# Varying a minibinder against ribosomal protein uS9

The binder covers a strand surface on bacterial small ribosomal subunit protein uS9, where aromatic side chains lie among positively charged ones. It has 65 residues and meets this surface with two helices.

Target sequence: MKYYATGRRKTAIARVWLMPGEGKISINRREAEQYLTRPTNMKFVEQPLVETDTRESYDVWATARGGGLSGQAGAVRLGIARALIRINGEFRAPLKAAGHLSRDPRKKERKKYGRRGARARFQFSKR

Starting binder: MIEDQFEEDESELLADFVEMAAEYEYAMNNAGSMPKQDVLQAIEEFEFAKEYLAPMIRKKLKEAQ

Computed backbone of the complex, before any changes:
């Protein structure tokens, strides 16, 4: 009855478990609201559930690590969206339309030539 | 039975299970140097994984046998 998916945002990674329930969201063994602290992050995590009208139908148990709290919130959000689609494929359309299925890492995905200033310090590592 | 990208997600789930098992083993071997919440989280998540993913993993192992 549980459904599992992962999400990633920047350097944050989340593993997300969805199960039938009453809308409880837990991250790292804490209530998501307590863990994320900022209301904007909490609303971000809730959005896939709201967009599919399932906010009170499933409990979420997630673990998140890496990055900062906002990156973790994004990672959890993506994991929730992917897990919802495993539950019911009809959720894909509203989730995609609202942008919840895209992991958008481009911000710090330097262009393949834009790392001019990051000259690895490279050369004397072992010479 | 799941869309195409969810067949890829099945492989991803299997890889995640292996990762969760490795993280559990790491937590058991390094509990003294990890935050206790991180140890407990690894344990609880691995229990979830065993209950949920293990049937799928057993099926995959049989198919690869």
């Amino acid at each position: 009855m549980k459904y599992y998916a992962t999400g990633r945002r920047k350097t944050a990674i989340a593993r997300v478990w969805l199960m039938p329930g009453e809308g409880k969201i837990s991250i790292n063994r804490r209530e998501a609201e307590q863990y994320l602290t900022r209301p904007t992050n909490m609303k971000f995590v809730e959005q896939p559930l709201v967009e599919t009208d399932t906010r009170e139908s499933y409990d979420v148990w997630a673990t998140a690590r890496g990055g900062g709290l906002s990156g973790q919130a994004g990672a959890v959000r993506l994991g929730i969206a992917r897990a919802l689609i495993r539950i019911n494929g009809e959720f894909r359309a509203p989730l995609k339309a609202a942008g919840h299925l895209s992991r958008d890492p481009r911000k710090k995905e330097r262009k393949k030539y834009g790392r001019r200033g990051a000259r690895a310090r490279f050369q004397f590592s072992k010479r | 039975m799941i869309e195409d990208q969810f067949e890829e997600d099945e492989s991803e789930l299997l890889a995640d299970f292996v990762e969760m098992a490795a993280e559990y083993e790491y937590a058991m071997n390094n509990a003294g140097s990890m935050p206790k919440q991180d140890v407990l989280q690894a344990i609880e998540e691995f229990e979830f994984a065993k209950e949920y993913l293990a049937p799928m993993i057993r099926k995959k192992l049989k198919e690869a046998q």

All structures and binding outcomes here are computed predictions, not measurements. Each mutant is compared with the current lead, initially the starting binder.

## Glutamine in place of Glu44

Is glutamine in place of the binder's Glu44 worth trying?

Result: Not for binding; no change is expected. Glutamine loses the salt bridge to target Arg29 and the hydrogen bond to target Trp61 but still rests against that ring, so both polar links appear dispensable.

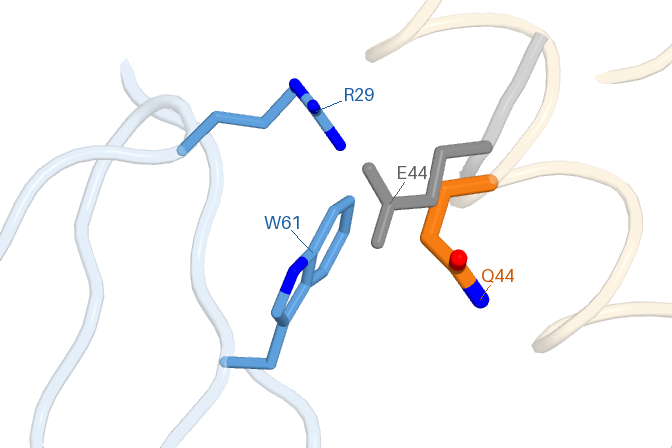
Glutamine (orange) in place of Glu44 (gray), with target Arg29 and Trp61 in blue. Each close-up shows one of several predicted models, with close polar atoms joined by dashes; the description keeps to bonds found in a majority of the models.

## Serine in place of Leu40

Is serine in place of Leu40 likely to strengthen binding?

Result: No, it is predicted to be neutral. Both side chains touch target Arg29, suggesting that leucine's bulk adds little.

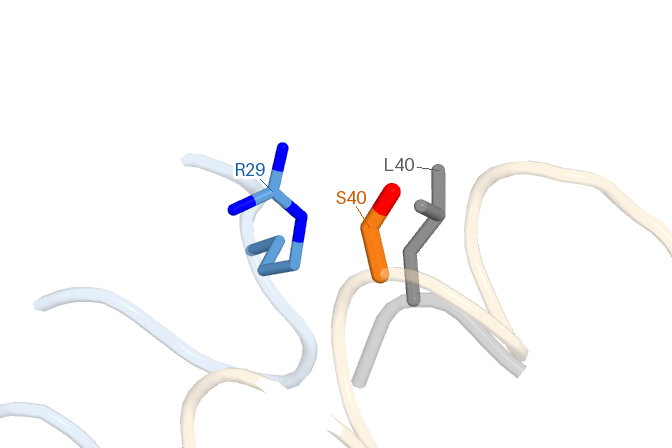
Serine in place of Leu40, beside target Arg29.

## Serine in place of Glu12

Will serine in place of Glu12 let the binder engage more strongly?

Result: No, about as strongly, by prediction. Neither residue makes a lasting target contact from this first-helix position, and glutamate stays.

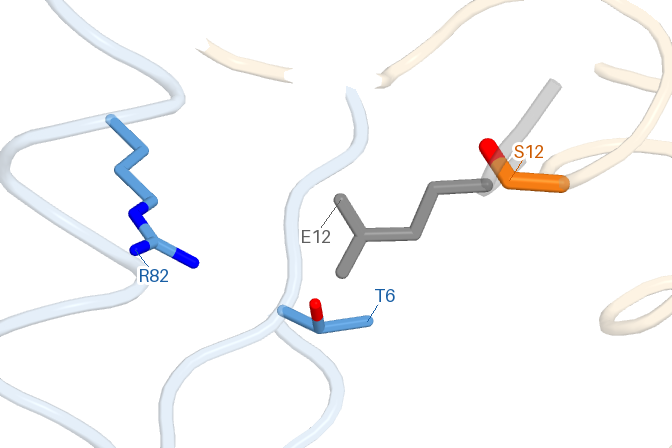
Serine in place of Glu12, with target Thr6 and Arg82.

## Leucine in place of Asp4

Does leucine in place of Asp4 weaken or strengthen the grip?

Result: It strengthens the predicted grip, and this mutant becomes the lead. Neither loop residue steadily touches the target. The binder shifts and its Tyr52 leaves target Trp17, but the contacts do not explain the gain.

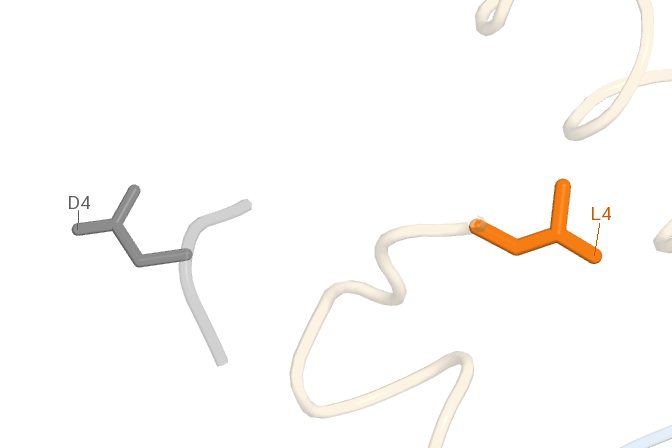
Leucine in place of Asp4, with the old binder laid onto the new pose and no target residue close enough to draw.

## Tyrosine in place of Glu45

With tyrosine in place of Glu45, is the binder better, worse or equivalent?

Result: Far worse, as modelled. From the second helix, glutamate contacts target Trp17 and Trp61, pairs with target Arg15 and hydrogen-bonds to target Thr63. The mutant cannot be placed reliably, plausibly because a bulky neutral ring neither fits here nor supplies the charge.

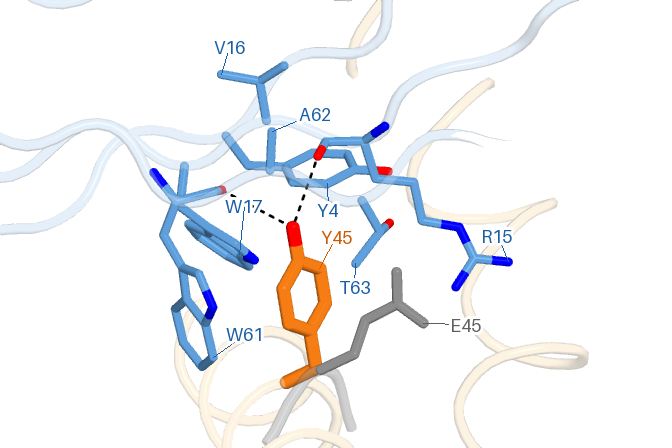
Tyrosine in place of Glu45, among target residues including Arg15, Trp17, Trp61 and Thr63.

## Tyrosine in place of Ala49

Is tyrosine in place of Ala49 worthwhile?

Result: Probably not; binding is predicted to fall. Alanine only grazes target Trp17, and tyrosine leaves the binder's placement uncertain. There may be too little room for a ring.

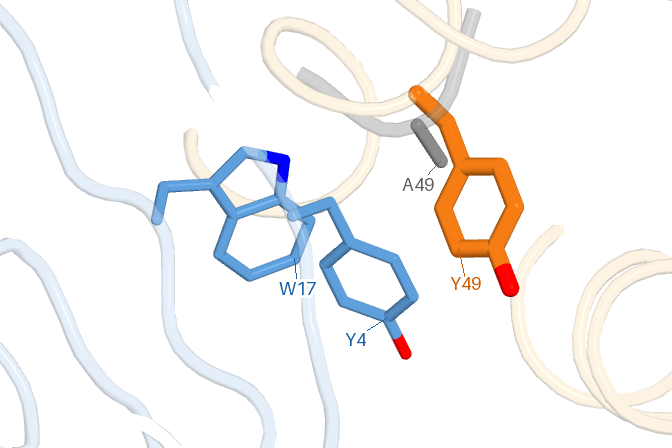
Tyrosine in place of Ala49, laid onto the earlier pose beside target Tyr4 and Trp17.

## Glutamate in place of Tyr52

Is glutamate in place of Tyr52 likely to strengthen binding?

Result: No, it is predicted to weaken it greatly. The binder's tyrosine lies against target Tyr4, whereas the mutant finds no dependable pose. A carboxylate may be poorly tolerated beside this aromatic patch.

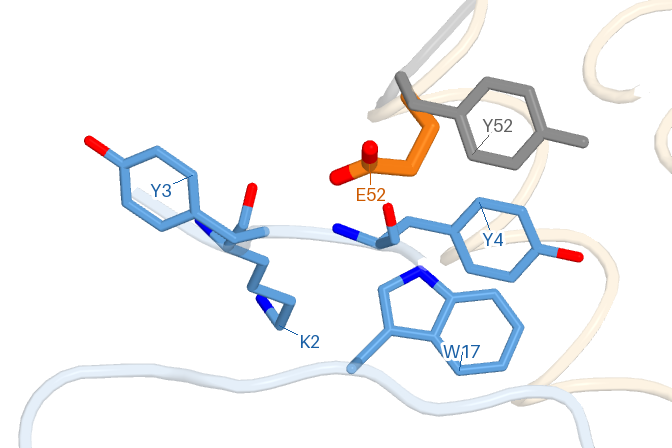
Glutamate in place of Tyr52, laid onto the earlier pose near target Lys2, Tyr4 and Trp17.

## Valine in place of Tyr52

Will valine in place of Tyr52 make the binder engage more strongly?

Result: Yes, more strongly in the prediction, and valine is carried forward. The binder repositions, residue 52 trades target Tyr4 for target Lys2, and binder Glu12 gains a salt bridge to target Arg82. Given the glutamate result, a compact nonpolar group seems to suit this position.

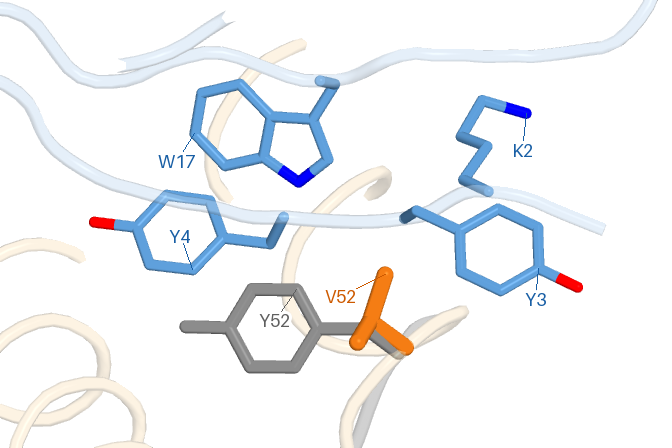
Valine in place of Tyr52, with the old binder laid onto the new pose near target Lys2, Tyr4 and Trp17.

## Methionine in place of Leu14

Does methionine in place of Leu14 loosen or tighten the grip?

Result: Neither; the predicted grip is essentially unchanged. Leucine's contact with target Phe122 disappears. New contacts elsewhere, including a salt bridge from binder Glu12 to target Arg86, may compensate.

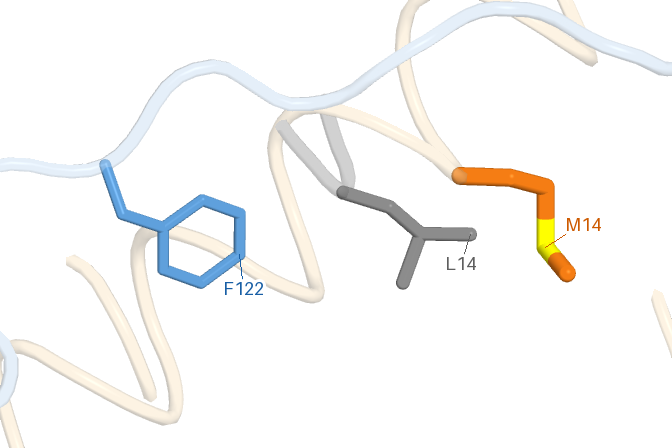
Methionine in place of Leu14, with target Phe122.

## Tyrosine in place of Leu4

Does tyrosine in place of Leu4 give a better, worse or equivalent binder?

Result: Equivalent, as computed, so leucine stays. In the current lead it touches target Phe124, while tyrosine finds no steady partner. As the pose moves, binder Leu53 meets target Tyr4 and Trp17, and binder Glu12 loses target Arg82, perhaps an even trade.

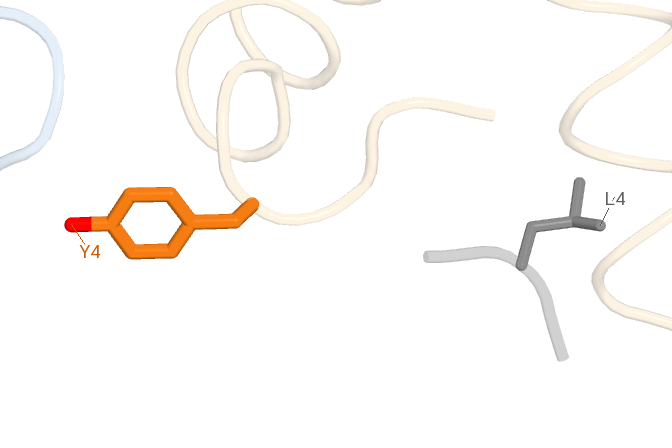
Tyrosine in place of Leu4, with the old binder laid onto the new pose and no target residue within drawing range.

## Glutamate in place of Leu13

Is glutamate in place of Leu13 a change worth making?

Result: Probably not; weaker binding is predicted. Glutamate keeps leucine's contact with target Tyr4 and adds a salt bridge to target Arg86, but the binder shifts and its Glu12 parts from target Arg82. Charge against the ring may cost more than the new pairing returns.

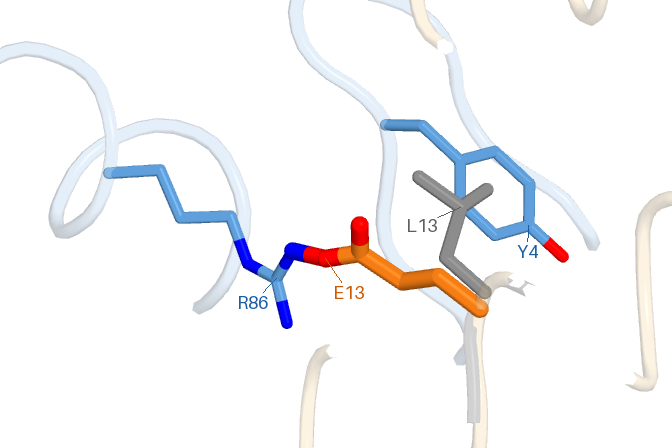
Glutamate in place of Leu13, with the old binder laid onto the new pose beside target Tyr4 and Arg86.

## Phenylalanine in place of Leu13

Is phenylalanine in place of Leu13 likely to strengthen binding?

Result: Yes, a gain is predicted, and this mutant takes the lead. The partner remains target Tyr4, which an aromatic ring may cover more fully than leucine does.

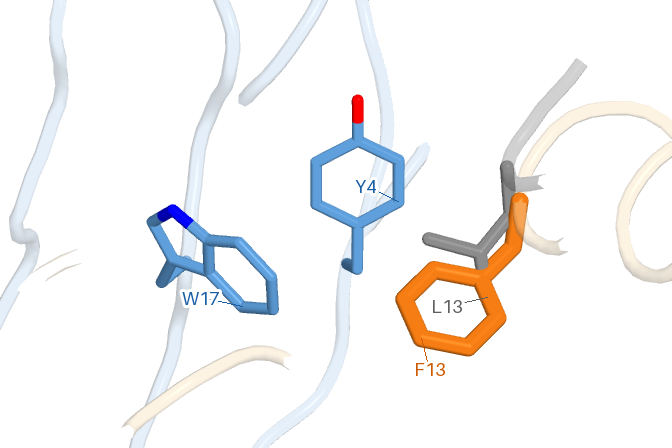
Phenylalanine in place of Leu13, with target Tyr4 and Trp17.

## Leucine in place of Asp16

Will leucine in place of Asp16 let the binder hold on more strongly?

Result: No, less strongly, by prediction. Leucine still meets target Tyr4 but cannot form aspartate's hydrogen bond to it, a likely cause of the decline. Binder Asp9 and Glu45 also lose packing against target Arg86 and Thr63, respectively.

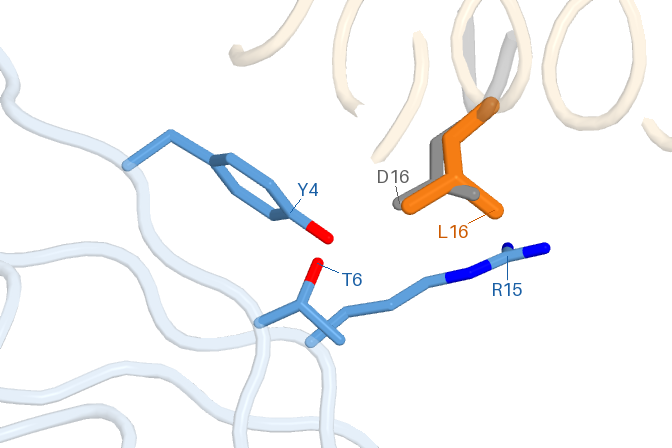
Leucine in place of Asp16, with the old binder laid onto the new pose near target Tyr4, Thr6 and Arg15.

## Tryptophan in place of Glu51

Does tryptophan in place of Glu51 weaken or strengthen the grip?

Result: It weakens the modelled grip. Glutamate lies along target Lys2 and forms a salt bridge with it, whereas tryptophan makes no lasting contact. The lost charge pair probably matters.

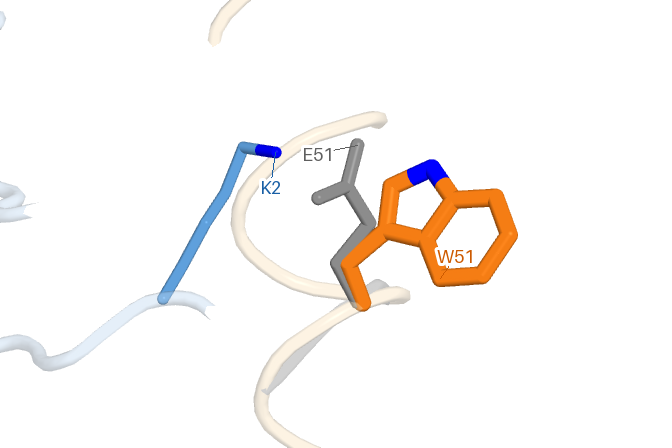
Tryptophan in place of Glu51, with target Lys2.

## Methionine in place of Phe48

Is the binder better, worse or equivalent with methionine in place of Phe48?

Result: Better, as predicted, and the change is kept. Methionine retains contacts with target Lys2, Trp17 and Trp61, reaches target Met19 and adds a backbone hydrogen bond with target Trp17. A flexible chain may follow this surface more closely than a rigid ring.

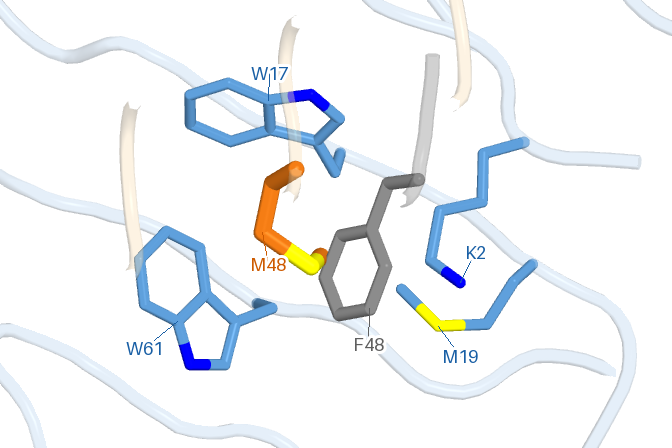
Methionine in place of Phe48, among target Lys2, Trp17, Met19 and Trp61.

## Serine in place of Gln41

Is serine in place of Gln41 worth adopting?

Result: Probably not; binding is expected to fall. Glutamine rests on target Asn28 and Thr63, while serine only brushes target Arg29 and Trp61 in a shifted pose. It seems too short to span the gap.

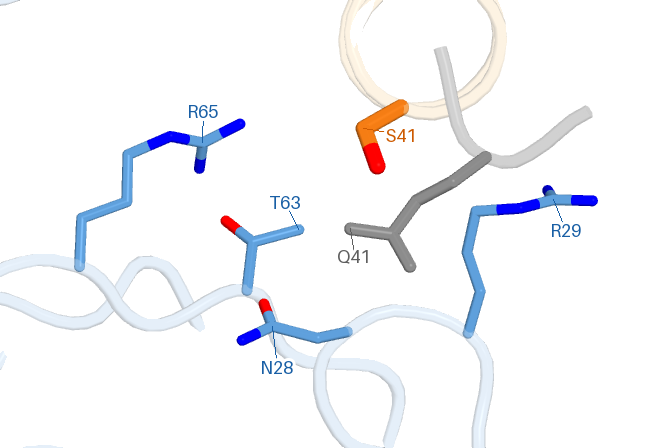
Serine in place of Gln41, with target Asn28, Arg29, Thr63 and Arg65.

## What this target wants from a binder

The best design carries Leu4, Phe13, Met48 and Val52, and its predicted binding is far better than the starting binder's, with a confidently modelled interface.

Final binder: MIELQFEEDESEFLADFVEMAAEYEYAMNNAGSMPKQDVLQAIEEFEMAKEVLAPMIRKKLKEAQ

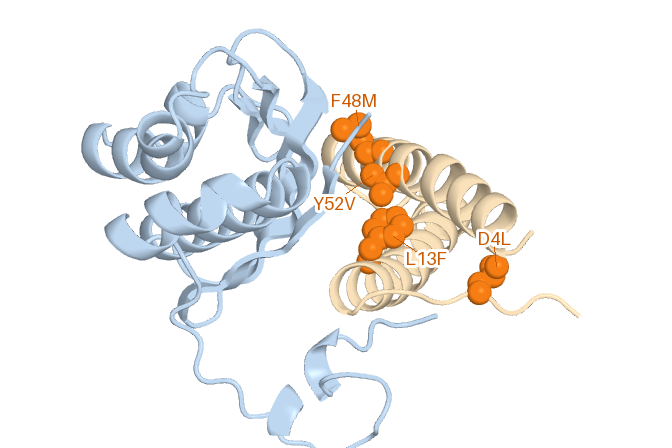
The final complex, with the target pale blue, the binder pale orange and side chains that differ from the start as orange spheres.

The predictions favor nonpolar packing on the target's aromatic strands, supported by acidic partners for its basic residues. On the binder's first helix, they favor an aromatic ring at 13 and a hydrogen-bonding aspartate at 16, both against target Tyr4. On the second, they favor glutamine's reach at 41, glutamate at 45 for target Arg15 and Arg65, flexible methionine at 48, a small residue at 49, glutamate at 51 for target Lys2 and compact valine at 52. At loop position 4, leucine is preferred to aspartate for unclear reasons, and tyrosine does about as well as leucine.

Binder positions 12, 14, 40 and 44 tolerate the changes tried, although Glu12 is tested before it gains its salt bridges. The predictions argue against bulky rings at 45, 49 and 51, negative charge at 13 and 52, a purely nonpolar side chain at 16 and a short one at 41.